Nanobody design against a RelE/ParE family toxin

The surface this nanobody covers is mostly helical, with a strand along one edge, and it mixes exposed hydrophobic side chains with charged ones. It belongs to a type II toxin-antitoxin system RelE/ParE family toxin from Phyllobacteriaceae, and the sequence used may be one domain of that protein.

Target: MKLVFLASTKPDLEWFRTYYEKIFPEGAGAARRQYVKAIDNIVFNPYIGRQVGMEGLRKFPVRKTPFAIVYEVFDDRVEIIRIWDQRADPELLELHEEAAVLE

Starting nanobody (VHH): QVQLVESGGGLVQAGGSLRLSCAASGFTISTHSMYWYRQAPGKEREWVAAINSSGDSTRYADSVKGRFTISRDNAKNTVYLQMNSLKPEDTAVYYCNVLRILWYNSYPDYWGQGTQVTVSA

Predicted structure:
């Protein structure tokens, strides 16, 4: 099982890092551990996340943070699509769903 | 420096048992799922078993279910593969594997050098 991060995750990861370095630094260590656990859990069992949308997208929470991992499962790989701040603008979520449908 | 070192392979008669060990260094396995793979001569490497970081969930390839058991000892930083009811088709080099999830978008894939298991008829 291969793990692939789509280009769409780059701004999300920069926001995740910036949030915990500048806005909530006292939570940074715990958030990193929870991020690692979330990705590891998805790789271990790709169907662990809840299905979202109609195209087989799945979402799995990063516990004790406002973030969730949005991903898609293929025969040979898992594609990480977003590290989504669930407090973010709902229009960004809509764009994410459209991208998944086109693939 | 991350290292995975497998041991416990050898020659065994069909129906016999072996226990493989994978000693990890350079990181703690307690936060990672751990994997066993095998590769028979002339074949592609195939997944055998997996155990999650807490050890409460395990997964097996259909060809080994009921015969092989993966386990972990986080205090010794070691993963095990108990292989029972061995068959000649289990003959392969067995590899320990971890996909480390680092902070940023870095997820390096580490493999041991492998240990040979040979099952005679």
């Amino acid at each position: 099982m291969k793990l692939v991060f789509l280009a769409s995750t780059k701004p999300d990861l920069e926001w995740f890092r910036t949030y915990y370095e500048k806005i909530f630094p006292e939570g940074a260590g715990a958030a990193r551990r929870q991020y690692v656990k979330a990705i590891d859990n998805i790789v271990f069992n790709p169907y662990i996340g809840r299905q979202v949308g109609m195209e087989g997208l799945r979402k799995f929470p990063v516990r004790k943070t406002p973030f969730a991992i949005v991903y898609e499962v293929f025969d040979d790989r898992v594609e990480i699509i977003r590290i989504w701040d669930q407090r973010a603008d709902p229009e960004l979520l809509e764009l994410h769903e459209e991208a998944a449908v086109l693939e | 420096q991350v290292q995975l070192v497998e041991s416990g392979g050898g020659l065994v008669q069909a129906g016999g048992s072996l226990r493989l060990s994978c000693a990890a260094s350079g990181f703690t396995i307690s936060t990672h799922s751990m994997y066993w793979y095998r590769q028979a001569p002339g074949k592609e490497r195939e997944w055998v078993a997996a155990i999650n970081s807490s050890g409460d969930s395990t997964r097996y390839a259909d060809s080994v279910k009921g015969r092989f058991t993966i386990s972990r000892d986080n205090a010794k930083n070691t993963v095990y593969l108990q292989m029972n009811s061995l068959k000649p088709e289990d003959t392969a080099v067995y590899y320990c594997n971890v996909l480390r999830i680092l902070w940023y978008n870095s997820y390096p894939d580490y493999w041991g050098q492998g240990t040979q298991v040979t099952v005679s008829a």

All structures and binding outcomes here are computer predictions, not measurements. Numbering runs sequentially along each chain and follows no antibody scheme. Substitutions are always in the binder. Each design is built on the current lead, initially the starting nanobody, and its substitutions carry forward only if it takes the lead.

Design 1. Binding-wise, the L99F variant is predicted to be impaired. In CDR3, L99 packs against target L3 and V43, whereas F99 keeps only L3. Binder W103 gains a contact with target L13, but the rigid ring seems to fit this hydrophobic patch less well than leucine.

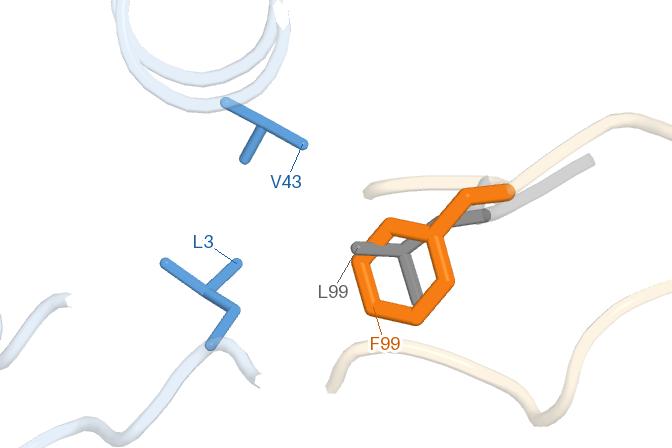
L99F beside target L3 and V43, with the old side chain in gray, the new one in orange and target residues in blue. Throughout, dashed lines are the polar contacts of just the one model drawn; some don't hold up in repeat predictions, and the text doesn't count them.

Design 2. S33T, S53G and S57Y, when placed in the current lead, shift predicted binding sharply for the worse. In CDR1, S33 hydrogen-bonds to target D40 through both backbone and side chain and lies against target F44. In CDR2, S53 grazes D40 and S57 rests on F44. The variant has no reliable pose, so the loss cannot be traced to one change.

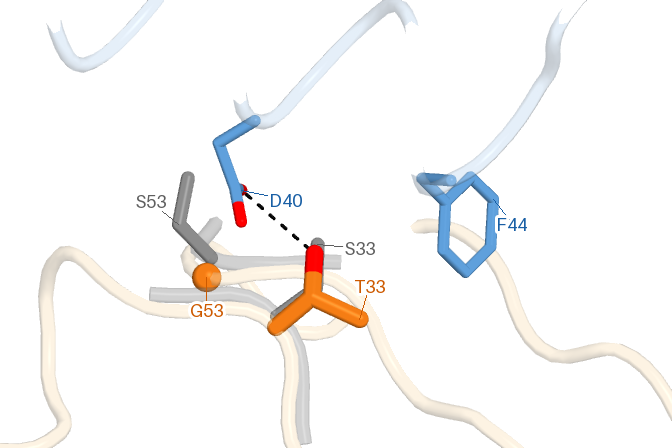
S33T and S53G with target D40 and F44.

Design 3. Against the current lead, the combination of T31E, S33A and Y104K likely loses on binding by a wide margin. No dependable complex emerges. Alanine removes the hydroxyl that bonds to target D40, and E31 puts a negative charge near that same aspartate. K104 adds a positive one near target R17. Any of these could contribute.

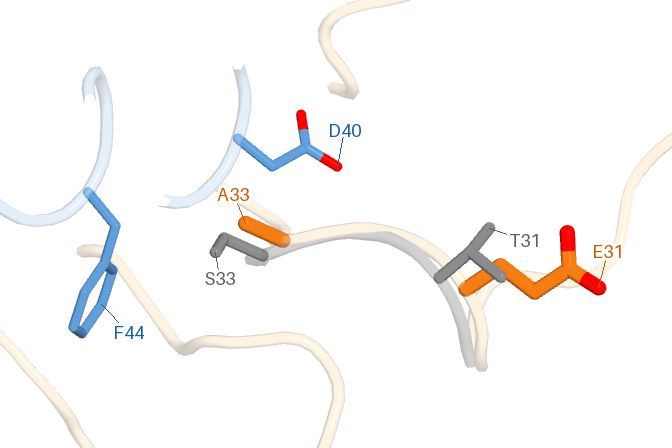
S33A and T31E with target D40 and F44.

Design 4. The R59W variant is predicted to be severely impaired in binding. R59, in CDR2, packs on target F44 and hydrogen-bonds to its backbone. The variant cannot be placed with confidence, which suggests that a bulky indole does not reproduce the reach and bonding geometry of arginine.

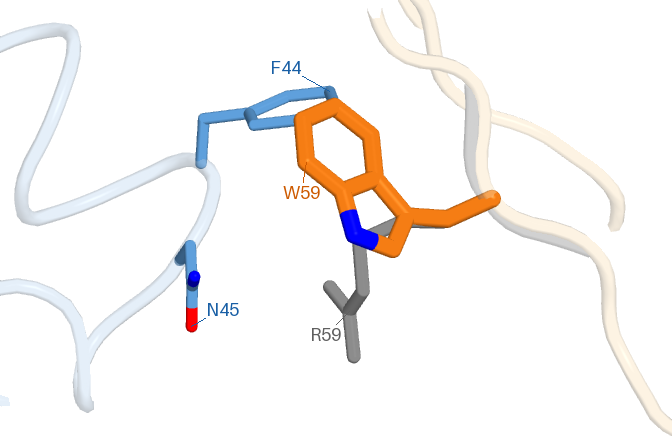
R59W, laid onto the earlier design's pose, with target F44 and N45.

Design 5. A50Y, introduced into the current lead, moves computed binding strongly in the unfavorable direction. The methyl group of A50 in CDR2 sits against target F44, and with tyrosine there the pose becomes uncertain. A small side chain probably leaves the room that the target's ring needs.

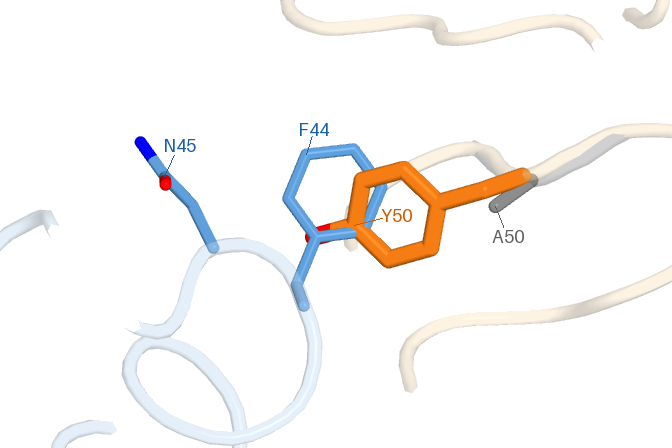
A50Y, overlaid on the earlier design's pose, with target F44 and N45.

Design 6. Compared with the current lead, S33R with Y35L and Y104N likely loses heavily on binding. Arginine could in principle pair with target D40, but it is far longer than the serine that bonds there. Binder Y35 only brushes target V43 and F44, as Y104 does target L13 and R17. Without a trustworthy pose, crowding at position 33 is only a guess.

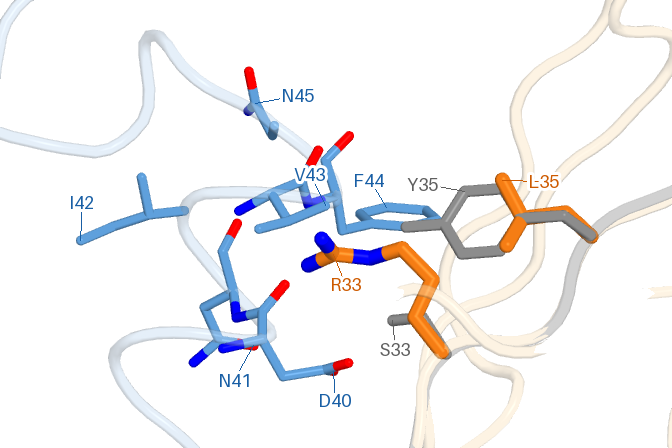
S33R and Y35L, laid onto the earlier design's pose, with target residues D40 through N45.

Design 7. For the T31Y, S33V and Y107M variant, modelled binding is greatly impaired. Valine cannot form the side-chain hydrogen bond to target D40, and methionine replaces a CDR3 ring that lies on target L3 and F5. Tyrosine also adds bulk at position 31, near D40. No clear pose is found, and the three effects cannot be separated.

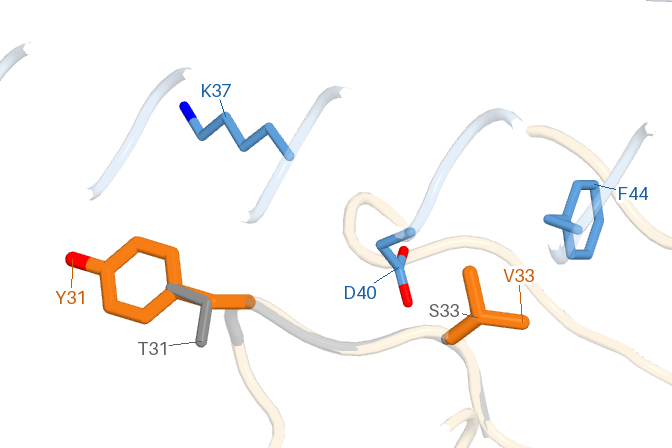
S33V and T31Y, overlaid on the earlier design's pose, with target K37, D40 and F44.

Design 8. Placing S53A, S57R and I101N in the current lead shifts expected binding steeply downward. I101 in CDR3 packs against target V36, I39 and D40, a largely nonpolar spot that would suit an amide poorly. However, the pose is unresolved, and the CDR2 changes near target D40 and F44 may matter too.

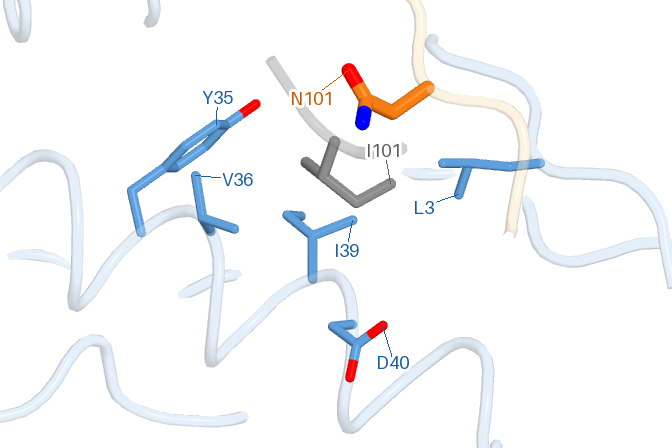
I101N, laid onto the earlier design's pose, with target L3, Y35, V36, I39 and D40.

Design 9. Against the current lead, the set Y35M, N52R and I101F likely loses on binding. F101 keeps the isoleucine's partners and also reaches target L3, which binder Y107 no longer packs against. R52 stays on target F44 and adds a hydrogen bond to target N41, while S53 gains one to target D40. M35 just grazes target V43. The contacts look richer overall and do not explain the loss.

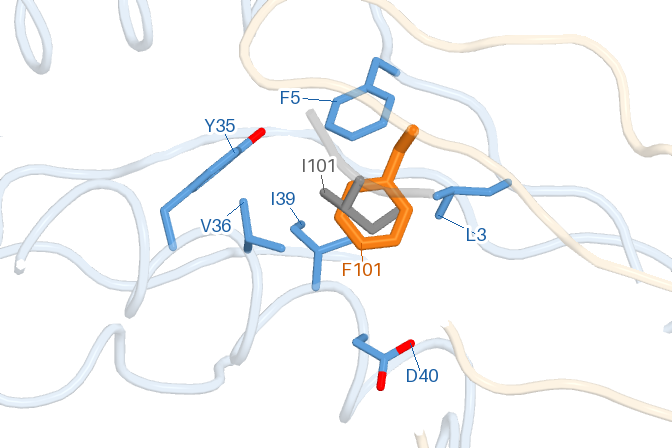
I101F with target L3, F5, Y35, V36, I39 and D40.

Design 10. Binding of the N52L, S53Q and S57L variant is predicted to be badly impaired. N52 and S57 both lie against target F44, so leucines might seem natural replacements, yet no convincing complex forms. They may crowd the ring, or the longer Q53 may interfere near target D40.

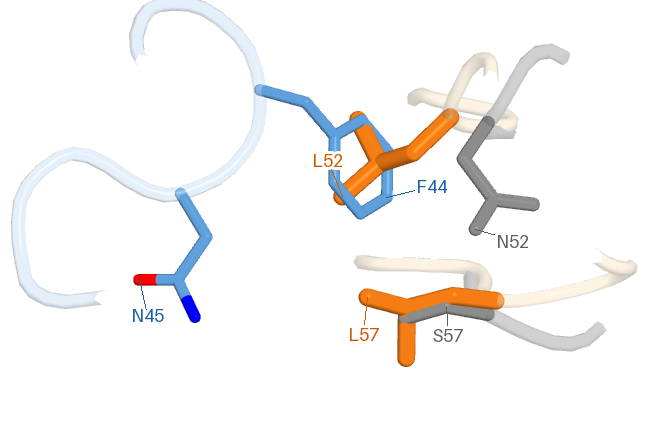
N52L and S57L, overlaid on the earlier design's pose, with target F44 and N45.

Design 11. R59I, L99D and Y104Q, added to the current lead, produce a large unfavorable shift in computed binding. Isoleucine cannot make the arginine's hydrogen bond to the backbone of target F44, and D99 brings a charge to hydrophobic target L3 and V43. Q104 alters only a marginal contact. The first two are plausible causes, but the pose is too uncertain to say.

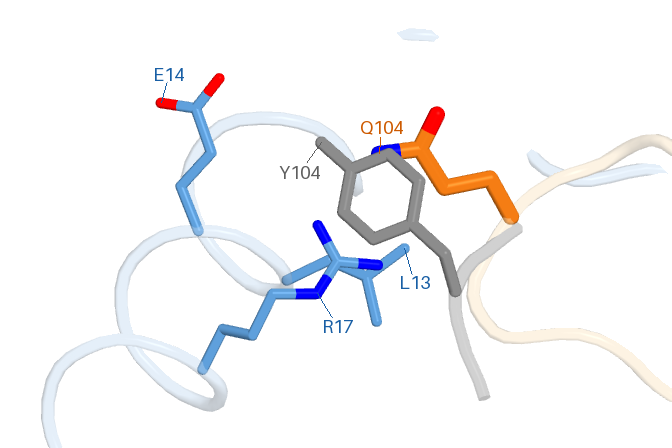
Y104Q with target L13, E14 and R17.

Design 12. Set against the current lead, L102D with N105G and Y107H likely wins on binding. H107 preserves the packing on target L3 and F5 and adds a hydrogen bond to the L3 backbone. D102, like the leucine, only skims target Y35, and G105 lightly touches target F5 and L13. Binder W103 gains a backbone hydrogen bond with target R17. CDR3 may be settling into a better fit, though no single change can be credited. This design takes the lead.

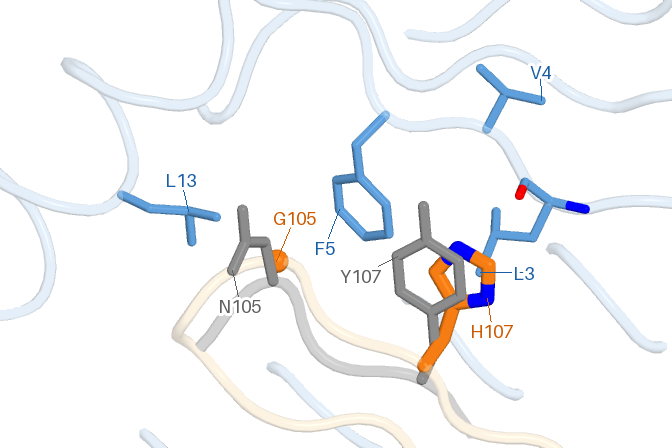
Y107H and N105G with target L3, V4, F5 and L13.

Design 13. In binding, the S57D variant is predicted to be essentially unchanged. Aspartate rests on target F44 as serine does, so the position appears to accept another small polar residue. Binder T31 gains packing on target R33, while L99 loses target V43 and H107 loses its contacts with target L3. The lead keeps S57.

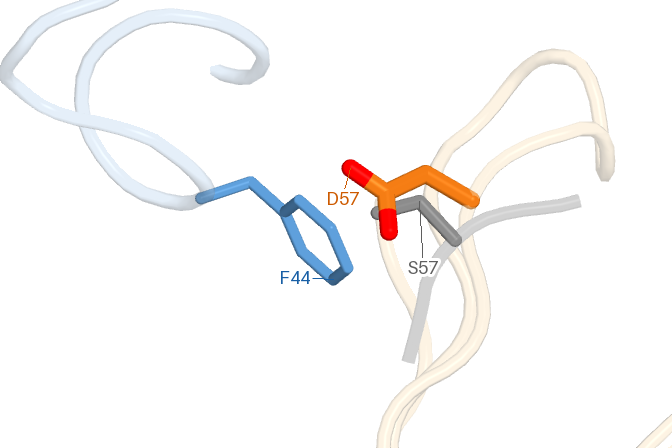
S57D with target F44.

Design 14. N52D, S57G and I101K, when placed in the current lead, shift predicted binding far in the wrong direction. D52 still packs on target F44, but G57 hardly reaches it. K101 leaves target V36 and D40 to lie on L3, F5 and I39, and binder H107 loses its hold on L3. New contacts form from binder D102, W103 and Y104 to target R32, Y20 and E21, respectively. They may be unable to offset a charge among hydrophobic residues and thinner cover of F44.

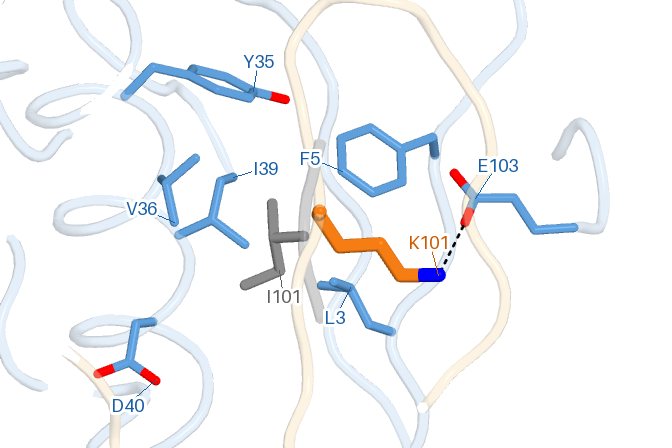
I101K with target L3, F5, Y35, V36, I39, D40 and E103.

Design 15. Against the current lead, H32Y likely wins on binding. The CDR1 histidine only grazes target D40, whereas tyrosine packs onto target V36. The larger ring probably buries more of that valine, which binder I101 also covers. Y32 joins the lead.

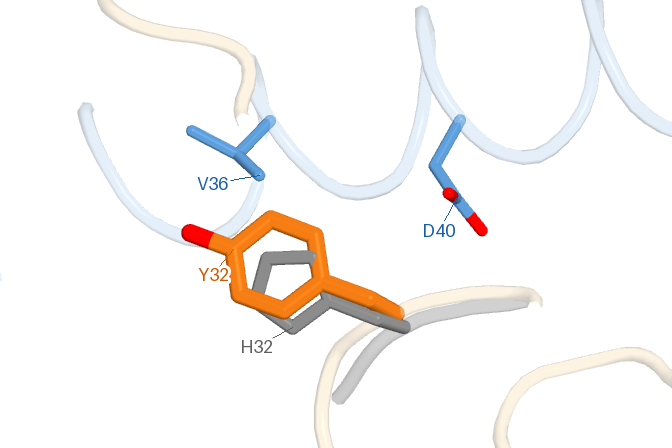
H32Y with target V36 and D40.

Design 16. The I101G variant is computed to have impaired binding. Glycine gives up the packing on target V36, I39 and D40, retaining only a faint touch of V36. Binder W103 picks up target A31, but this apparently does not make up for the space left empty.

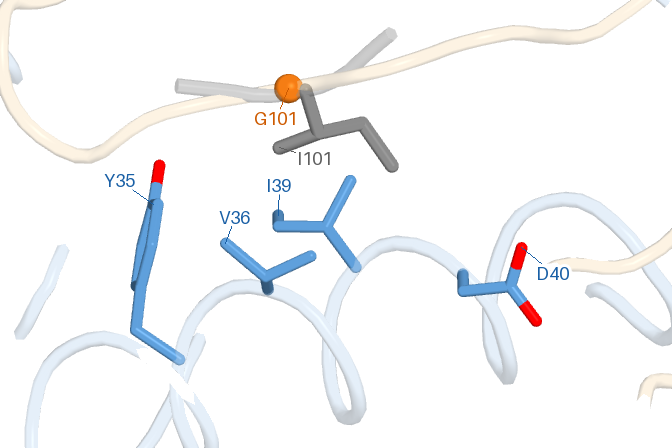
I101G with target Y35, V36, I39 and D40.

Design 17. S54D, placed in the current lead, favorably shifts modelled binding. S54 in CDR2 has no lasting contact with the target, while aspartate forms a salt bridge with target K37. The gain probably comes from giving that lysine an opposite charge at a previously idle position. D54 is carried forward.

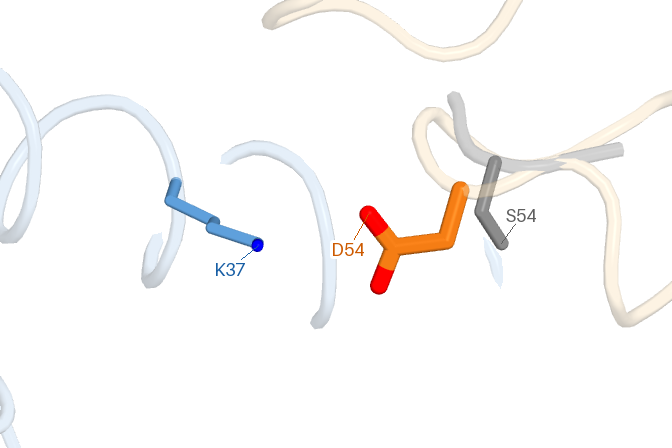
S54D with target K37.

Design 18. Relative to the current lead, Y32F with Y35R and Y104D likely wins on binding. F32 keeps the packing on target V36, and R35, like the tyrosine, only brushes target V43 and F44. Y104 packs on target R17 in the lead, while D104 merely grazes it and target L13. Elsewhere, D102 forms a salt bridge with target R32, T31 packs on target R33 and W103 reaches target A28, although H107 loses its hydrogen bond. The benefit may lie in these indirect adjustments, and all three substitutions enter the lead together.

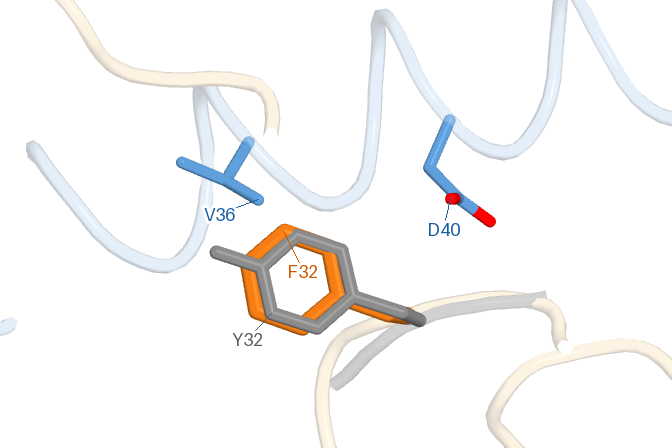
Y32F with target V36 and D40.

Design 19. Binding-wise, the S33A variant is predicted to be impaired. A33 retains the backbone hydrogen bond to target D40 but loses the one made by the side chain. With nothing else substituted, this points to the serine hydroxyl as a useful partner for the carboxylate.

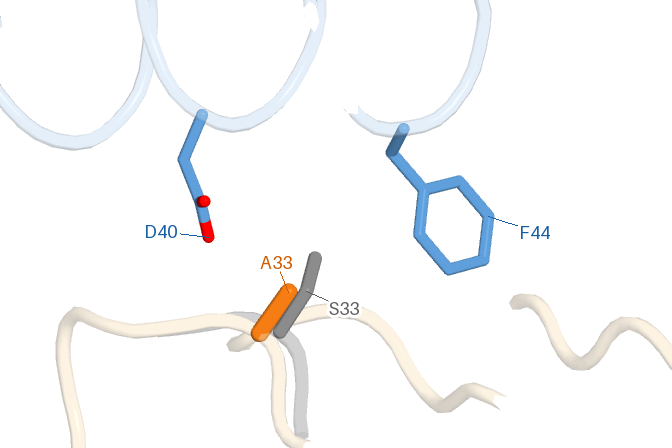
S33A with target D40 and F44.

The best design overall is design 18, which carries H32F, Y35R, S54D, L102D, Y104D, N105G and Y107H. It is predicted to bind far better than the starting nanobody, with a confidently modelled interface.

Final nanobody: QVQLVESGGGLVQAGGSLRLSCAASGFTISTFSMRWYRQAPGKEREWVAAINSDGDSTRYADSVKGRFTISRDNAKNTVYLQMNSLKPEDTAVYYCNVLRIDWDGSHPDYWGQGTQVTVSA

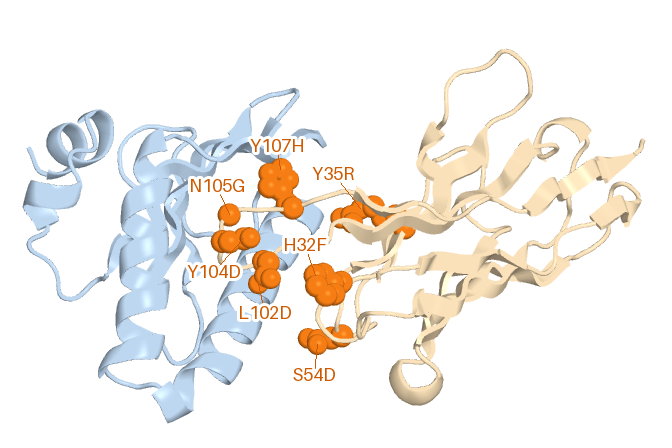
The whole final complex, with the target in pale blue, the binder in pale orange and side chains that differ from the start as orange spheres.

The predictions favor a binder that surrounds target F44 with compact side chains at 50, 52 and 57, plus an arginine at 59 to bond with its backbone. They favor serine at 33 for target D40, and every design that replaces it fares worse. The hydrophobic stretch of target V36, I39 and V43 is best served by an aromatic ring at 32 and aliphatic residues at 99 and 101.

Further along CDR3, W103 spans target F16, R17, E21, A28, R32 and Y35, though it is never substituted, and a ring at 107 covers target L3 and F5. Aspartates near the target's basic residues also appear useful. D102 pairs with target R32, and D54 improves predicted binding on its own, although its bridge to target K37 is not among the final model's contacts.

The predictions argue against large aromatics at 50, 59 and 99 and against emptying position 101. Less directly, they also disfavor polar or charged side chains at 99 and 101. Extra contacts alone do not ensure better predicted binding, especially when they come at the expense of the fit around target D40, F44 and the neighboring hydrophobic patch.